Editing a nanobody against carbon monoxide dehydrogenase

The target is carbon monoxide dehydrogenase from a Deltaproteobacteria bacterium, possibly a single domain of it: MIFDGKIDLDVPLQKAWDFLIDINKFSTCLPGIDEVKQIDDKTFDGMISANVGPISGKFNFRSTILESRPPEQMVVRTQGTDTVTKSTVNADMTVDLHSMSETKSQMDYKADVQIKGRLGILGDMVLRATATLILQEFTRRLRKGLGEQV

The starting nanobody, numbered sequentially along the chain: QVQLQESGGGLVQAGGSLRVSCAASGRTLSTYTVAWFRQAPGKEREFLAAMNSRGSTNYGDSVRGRFTISRDYAKNSVDLQLDGLRPEDTAVYYCAALDGKALLIRPDFYDYWGQGTQVTVSS

Co-folded model of the target and the binder:
């Protein structure tokens, strides 16, 4: 299942990049994040809660930075397991940052997500609706964290 | 601003125990992740342990099971209990603080630092 999109940011490219790589600040944009624990320079463990349709999930995840090309691209692989149903989520994400002007940038994302187990039987429409809500809230928090003003 | 001061360092024999303490003044540490690092001569600072405001912890591999981080909210302090000490544990021990919940292992993520306390472990 592929999710992609573009997020316009009212900050310069370097400021967006610096925020993205600061996991302490960036993790506040993730809805339902409970904790993040750095394992090594490339690897983070954590726990995140999310509602997928009628089902509440609590996922242990490991994210690994596969590639980092400052200040423009990061490739991250995330593997998560729901603590109750044992459903699994695997996501390969590419984030590209582009300078649009001296004061503006754009974040392009592409995520390839595989869901197996009980959560996977909810079907494509429920999973896409869930992802849409998560991405909307992520975007709102990201802009707030960067100090964007209306 | 947070001001950090370590105490409790000293000389101890191998196999012994020591407790180092990190006291804060100014702001409370209630929303901070607090970590302990150490630095031996000629080496980089090494991550030992961290605790966030919710009590979650992260430990470095070399000290897991021997060192225990704890927090005293009433005293606004964070302690590191050092058990099973070895001569290779000889270093200056530093506490550090970060405004947030992430349990990070790199020194450059931490905004506030104490001056350090010397721990020396003899054979």
């Amino acid at each position: 299942m592929i999710f992609d999109g573009k997020i316009d940011l009212d900050v310069p490219l370097q400021k967006a990049w610096d925020f993205l790589i600061d996991i302490n600040k960036f993790s506040t944009c993730l809805p339902g994040i409970d904790e993040v624990k750095q394992i090594d320079d490339k690897t983070f463990d954590g726990m995140i809660s999310a509602n997928v349709g009628p089902i509440s999930g609590k996922f242990n995840f490991r994210s690994t930075i596969l590639e980092s090309r400052p200040p423009e691209q990061m490739v991250v692989r995330t593997q998560g397991t729901d603590t109750v149903t044992k459903s699994t989520v695997n996501a390969d994400m590419t984030v590209d940052l582009h300078s649009m002007s001296e004061t503006k940038s754009q974040m392009d994302y592409k995520a390839d997500v595989q869901i197996k187990g009980r959560l996977g039987i909810l079907g494509d429409m429920v999973l896409r609706a869930t992802a849409t809500l998560i991405l909307q809230e992520f975007t709102r928090r990201l802009r707030k964290g960067l100090g964007e003003q209306v | 601003q947070v001001q950090l001061q370590e105490s409790g360092g000293g000389l101890v024999q191998a196999g012994g125990s020591l407790r180092v303490s990190c006291a804060a003044s100014g702001r409370t540490l209630s929303t901070y992740t607090v970590a302990w690092f150490r630095q031996a001569p000629g080496k980089e600072r090494e991550f030992l342990a961290a605790m966030n405001s919710r009590g979650s912890t992260n430990y470095g591999d070399s000290v897991r099971g021997r060192f225990t981080i704890s927090r005293d909210y009433a005293k606004n302090s964070v302690d590191l209990q050092l058990d099973g000490l070895r001569p290779e544990d000889t270093a200056v021990y530093y506490c550090a603080a970060l405004d947030g919940k992430a349990l990070l292992i790199r020194p450059d993520f931490y905004d506030y630092w104490g001056q350090g306390t010397q721990v020396t472990v003899s054979s």

All structures and binding outcomes here come from computation, and none has been measured.

1. The first design puts arginine in place of Leu104, a residue in the binder's CDR3 that rests against the target's Ile23. The edit is predicted to weaken binding greatly, and the starting nanobody remains the running best. The model cannot place the variant reliably, probably because a long, charged side chain is a poor partner for the hydrocarbon of Ile23.

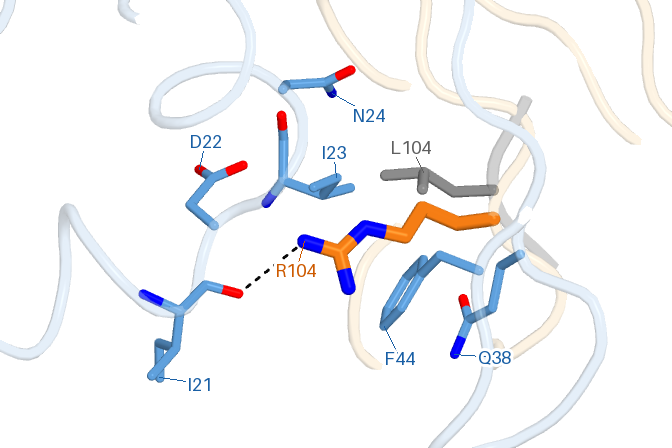
Arginine (orange) in place of Leu104 (gray), with target residues in blue, including Ile23, Asn24, Gln38 and Phe44. These views use one predicted model apiece and draw its polar contacts as dashes; the text goes by what most predictions agree on, which may be fewer bonds.

2. This design has serine in place of Asp99, whose CDR3 backbone hydrogen-bonds to the target's Asn24. Predicted binding weakens, so the aspartate stays. No dependable pose emerges. Serine offers the same backbone atoms, which suggests that the aspartate side chain matters indirectly, perhaps by shaping the loop.

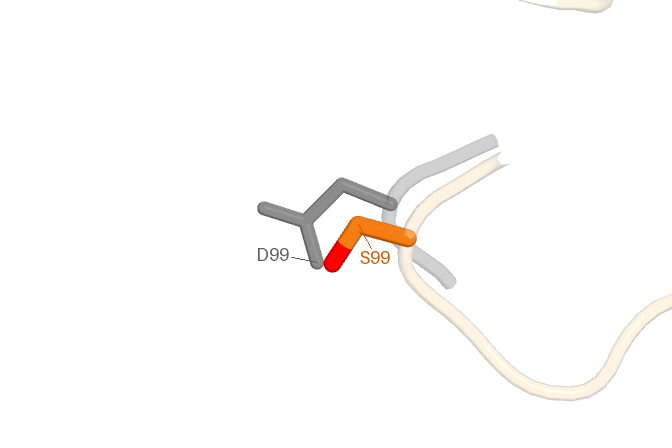
Serine in place of Asp99, with no target residue near enough to be drawn.

3. Ile105 of CDR3 makes a backbone hydrogen bond to the target's Gln38 and lies against Gln38 and Asp40. Serine in place of Ile105 is predicted to weaken binding severely and is dropped. The variant's position on the target is uncertain. A small hydroxyl side chain presumably cannot cover the surface that isoleucine does.

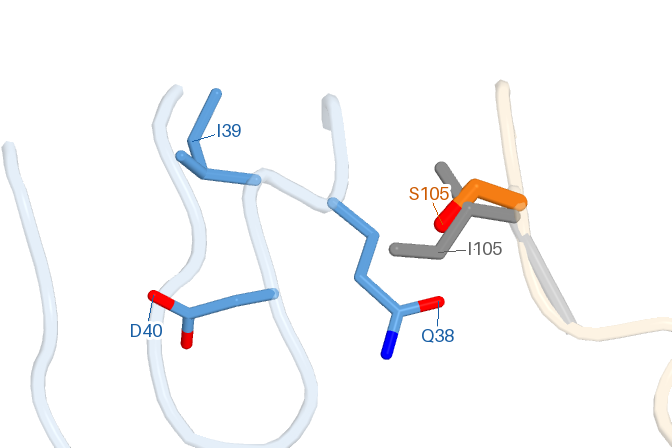
Serine in place of Ile105, laid onto the earlier design's pose, beside the target's Gln38, Ile39 and Asp40.

4. Next is isoleucine in place of Ala102, a CDR3 residue that sits against the target's Asn24. The prediction is for weaker binding, and the running best is unchanged. The model finds no convincing arrangement for the complex. A likely reading is that the loop comes close enough to the target's helix to leave room for a methyl group but not a branched side chain.

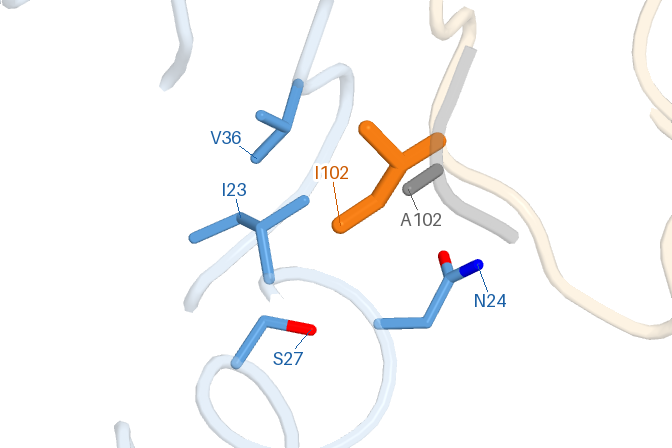
Isoleucine in place of Ala102, near the target's Ile23, Asn24, Ser27 and Val36.

5. The binder's Leu98, also in CDR3, leans on the same Asn24. With tyrosine in place of Leu98, computed binding falls sharply, and leucine is retained. This variant has no trustworthy pose either. The longer, rigid ring may be unable to settle where leucine does.

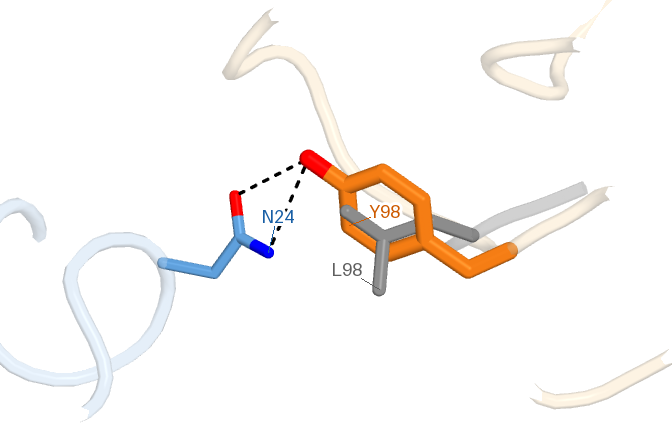
Tyrosine in place of Leu98, beside the target's Asn24.

6. Here the edit is glutamate in place of Phe109, a CDR3 residue that only grazes the target's Gln38. It is predicted to strengthen binding greatly, and this design becomes the running best. Glu109 makes no consistent contact with the target, so contacts do not explain the gain. Exchanging a large ring for a charged group may change how CDR3 sits, but that is conjecture.

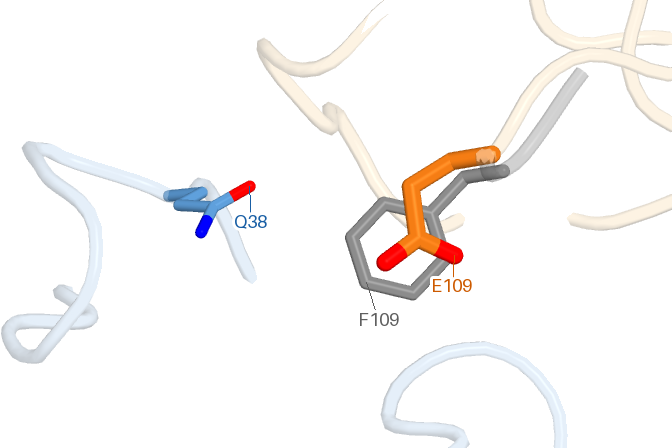
Glutamate in place of Phe109, with the target's Gln38.

7. With Glu109 carried forward, this design tries glutamine in place of Gly100, where CDR3 just brushes the target's Asn24. Binding is predicted to be much weaker, and the edit is set aside. The complex cannot be modelled with confidence. Glycine allows close approaches and backbone angles that other residues resist, and the loop may need either.

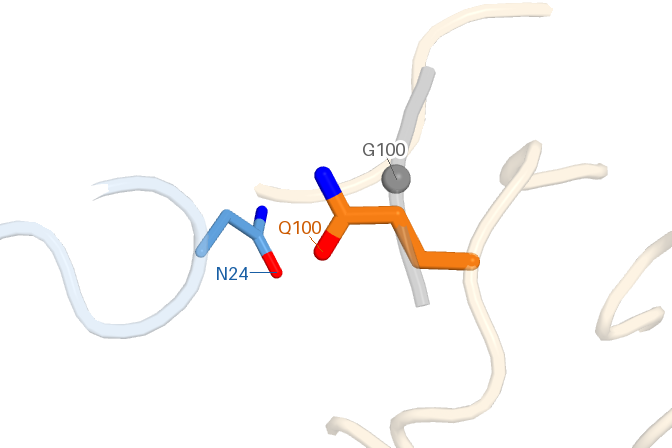
Glutamine in place of Gly100, next to the target's Asn24.

8. Valine in place of Ile105 takes one carbon from the binder residue that meets the target's Gln38 and Asp40. The predicted loss of binding is large, so isoleucine stays. Valine keeps both the backbone hydrogen bond and the packing with Gln38, but does not reach Asp40. Taken with the serine result, this suggests that the position needs isoleucine's full size, and that hydrophobic character alone is insufficient.

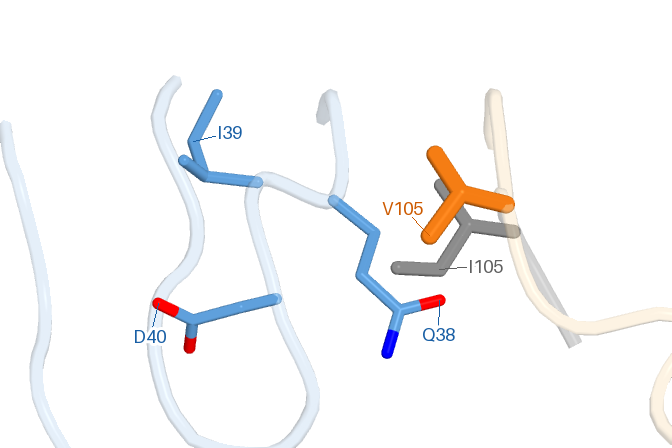
Valine in place of Ile105, alongside the target's Gln38, Ile39 and Asp40.

9. In the binder's CDR2, Asn58 lies against the target's Lys37 and hydrogen-bonds to the backbone of Gln38. Glutamine in place of Asn58 is predicted to weaken binding substantially and is not kept. The hydrogen bond survives, but the Lys37 contact goes, as do backbone hydrogen bonds from the binder's Lys101 and Ala102 to the target's Asn24. Accommodating the extra methylene may shift the whole nanobody enough to disturb CDR3.

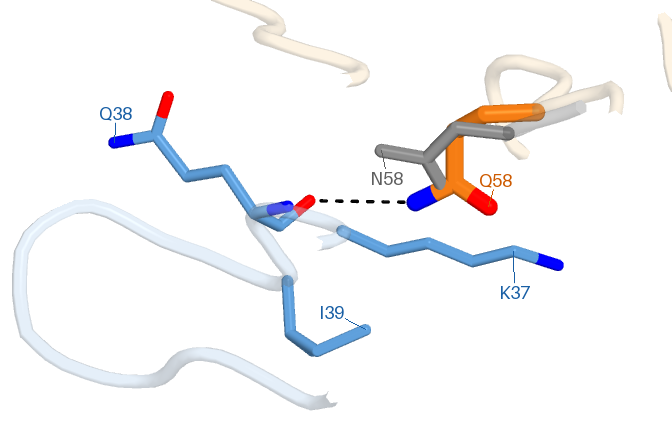
Glutamine in place of Asn58, near the target's Lys37, Gln38 and Ile39.

10. This design puts tyrosine in place of Asp99, the binder residue linked through its backbone to the target's Asn24. Modelled binding weakens, leaving the running best as it is. Tyr99 still makes that hydrogen bond, so the contact does not account for the loss. As with serine, the likelier cause is a missing contribution from the carboxylate within the binder.

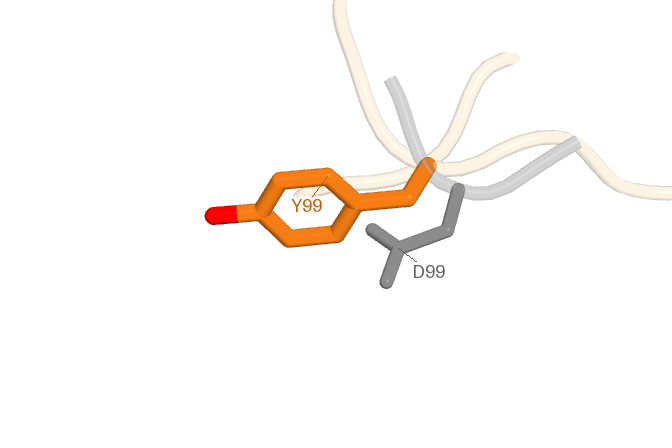
Tyrosine in place of Asp99, where no target residue lies close enough to appear.

11. Methionine in place of Leu104 changes the binder side chain that rests on the target's Ile23. The edit is predicted to strengthen binding, and it joins Glu109 in the running best. Met104 touches both Ile23 and Gln38, and the binder's Arg106 gains a salt bridge with the target's Asp41. A flexible, unbranched, nonpolar chain seems well suited to spanning the target's helix and strand, and may let the neighboring part of the loop settle closer.

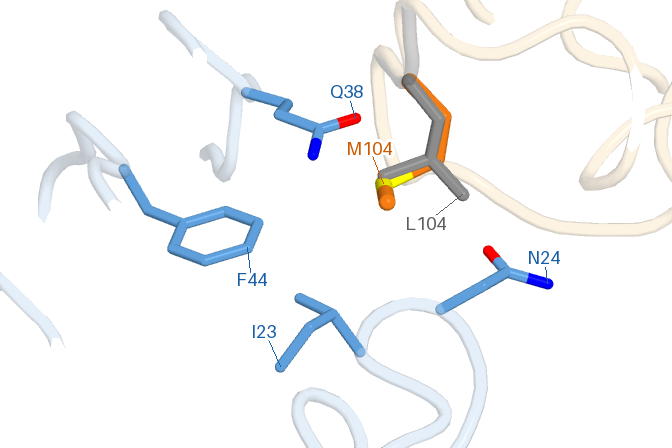
Methionine in place of Leu104, among the target's Ile23, Asn24, Gln38 and Phe44.

12. The binder's Met104 now contacts the target's Ile23 and Gln38, and this design has phenylalanine in place of Met104. Predicted binding drops steeply, so methionine is retained. The model gives no reliable placement. Phenylalanine is nonpolar too, which points to shape: the site appears to accept leucine and prefer methionine, while resisting a broad ring or a charge.

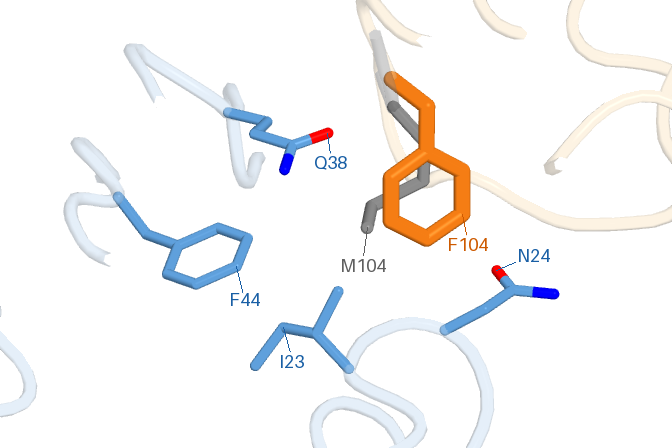
Phenylalanine in place of Met104, with the target's Ile23, Asn24, Gln38 and Phe44.

13. Glutamate in place of Gly100 adds a side chain where the binder only skims the target's Asn24. It is predicted to weaken binding markedly and is discarded. Glu100 does press against Asn24, but the binder loses Leu98's contact and Asp99's backbone hydrogen bond with that residue, along with Ser56's packing against the target's Glu35. The new side chain probably props the loop away, trading several contacts for one.

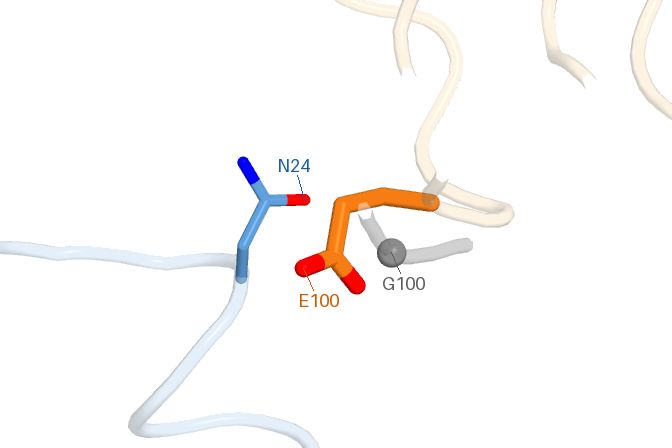
Glutamate in place of Gly100, beside the target's Asn24.

14. Glycine in place of Asp99 removes the side chain from a binder residue whose backbone bonds to the target's Asn24. The model predicts far weaker binding, and aspartate stays. Gly99 keeps its own hydrogen bond, but the one from the binder's Lys101 backbone to Asn24 disappears. Serine, tyrosine and glycine all fall short despite their different sizes, consistent with aspartate holding the loop in shape.

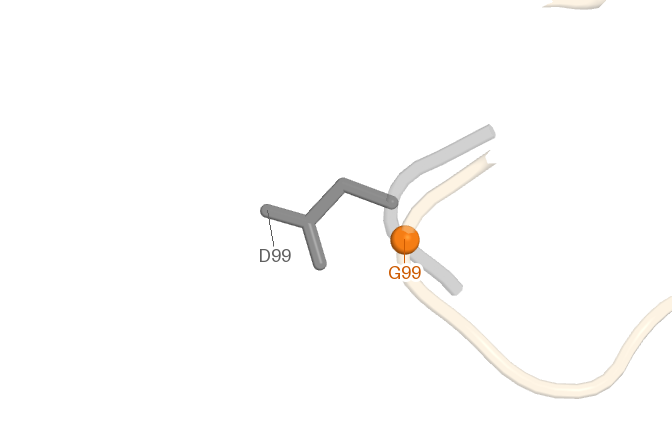
Glycine in place of Asp99, with no target residue within drawing range.

15. Glutamine in place of Gly100 returns, now in a binder carrying Met104 as well as Glu109, with the glycine still in glancing contact with the target's Asn24. A large fall in binding is predicted, and the running best stands. Gln100 lies against Asn24, while the binder's Ser56, Leu98 and Asp99 lose the same contacts as with glutamate. Since neutral and charged side chains behave alike, bulk or the loss of glycine's backbone freedom is a more plausible cause than charge.

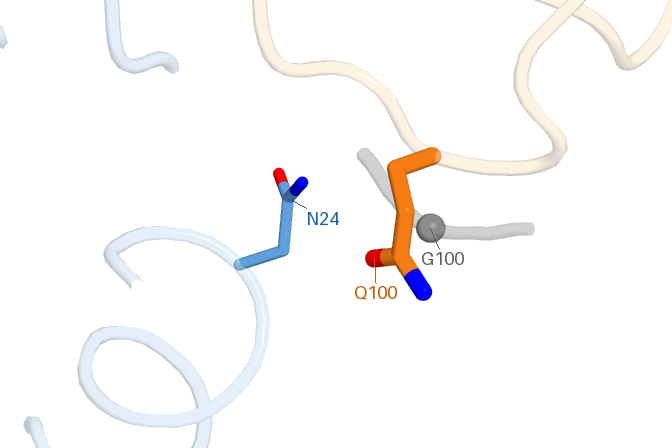
Glutamine in place of Gly100, shown with the target's Asn24.

16. Leu103 of CDR3 forms backbone-to-backbone hydrogen bonds with the target's Val36 and Gln38 and lies against Lys37. Phenylalanine in place of Leu103 is predicted to weaken binding greatly and is not adopted. No well-defined pose results. Such pairing with a strand needs exact spacing, which the larger ring may upset.

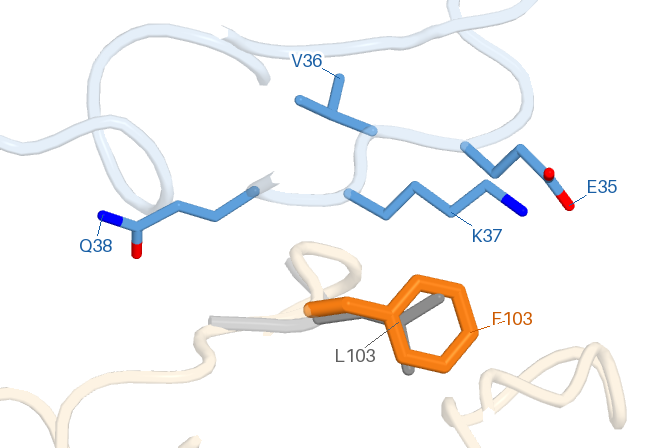
Phenylalanine in place of Leu103, along the target's Glu35, Val36, Lys37 and Gln38.

The best design overall carries glutamate in place of Phe109 and methionine in place of Leu104. It has a confidently modelled interface and is predicted to bind far more strongly than the starting nanobody.

Its sequence is: QVQLQESGGGLVQAGGSLRVSCAASGRTLSTYTVAWFRQAPGKEREFLAAMNSRGSTNYGDSVRGRFTISRDYAKNSVDLQLDGLRPEDTAVYYCAALDGKALMIRPDEYDYWGQGTQVTVSS

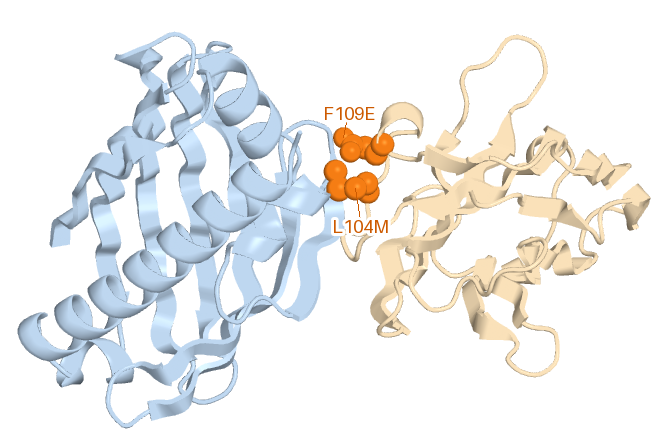
The whole final complex, with the target in pale blue, the binder in pale orange and the side chains that differ from the start as orange spheres.

The predictions favor a binder that follows the target's strand from Asp34 to Gln38 while cradling Ile23 and Asn24 on the adjacent helix. Along the strand, CDR2 supplies polar partners: Arg54 forms a salt bridge with the target's Asp34, Ser56 hydrogen-bonds to Glu35, and Thr57 makes a backbone hydrogen bond to Lys37, though none of these three was varied. At binder position 58, the shorter asparagine is preferred to glutamine. CDR3 adds backbone hydrogen bonds to the strand through Leu103 and Ile105, and its Arg106 pairs with the target's Asp41.

The favored nonpolar side chains are closely sized: leucine at binder positions 98 and 103, methionine at 104 and isoleucine at 105. Around the target's Asn24, the backbones of the binder's Asp99, Lys101 and Ala102 provide the hydrogen bonds, and the predictions favor keeping Asp99 along with the small Gly100 and Ala102. Glutamate is preferred to phenylalanine at 109, although it ends up near the like charge of the target's Asp22 and its benefit remains unexplained. The edits to avoid are aromatic rings at binder positions 98, 103 and 104, arginine at 104, a smaller residue at 105, added bulk at 100 or 102, and replacement of Asp99.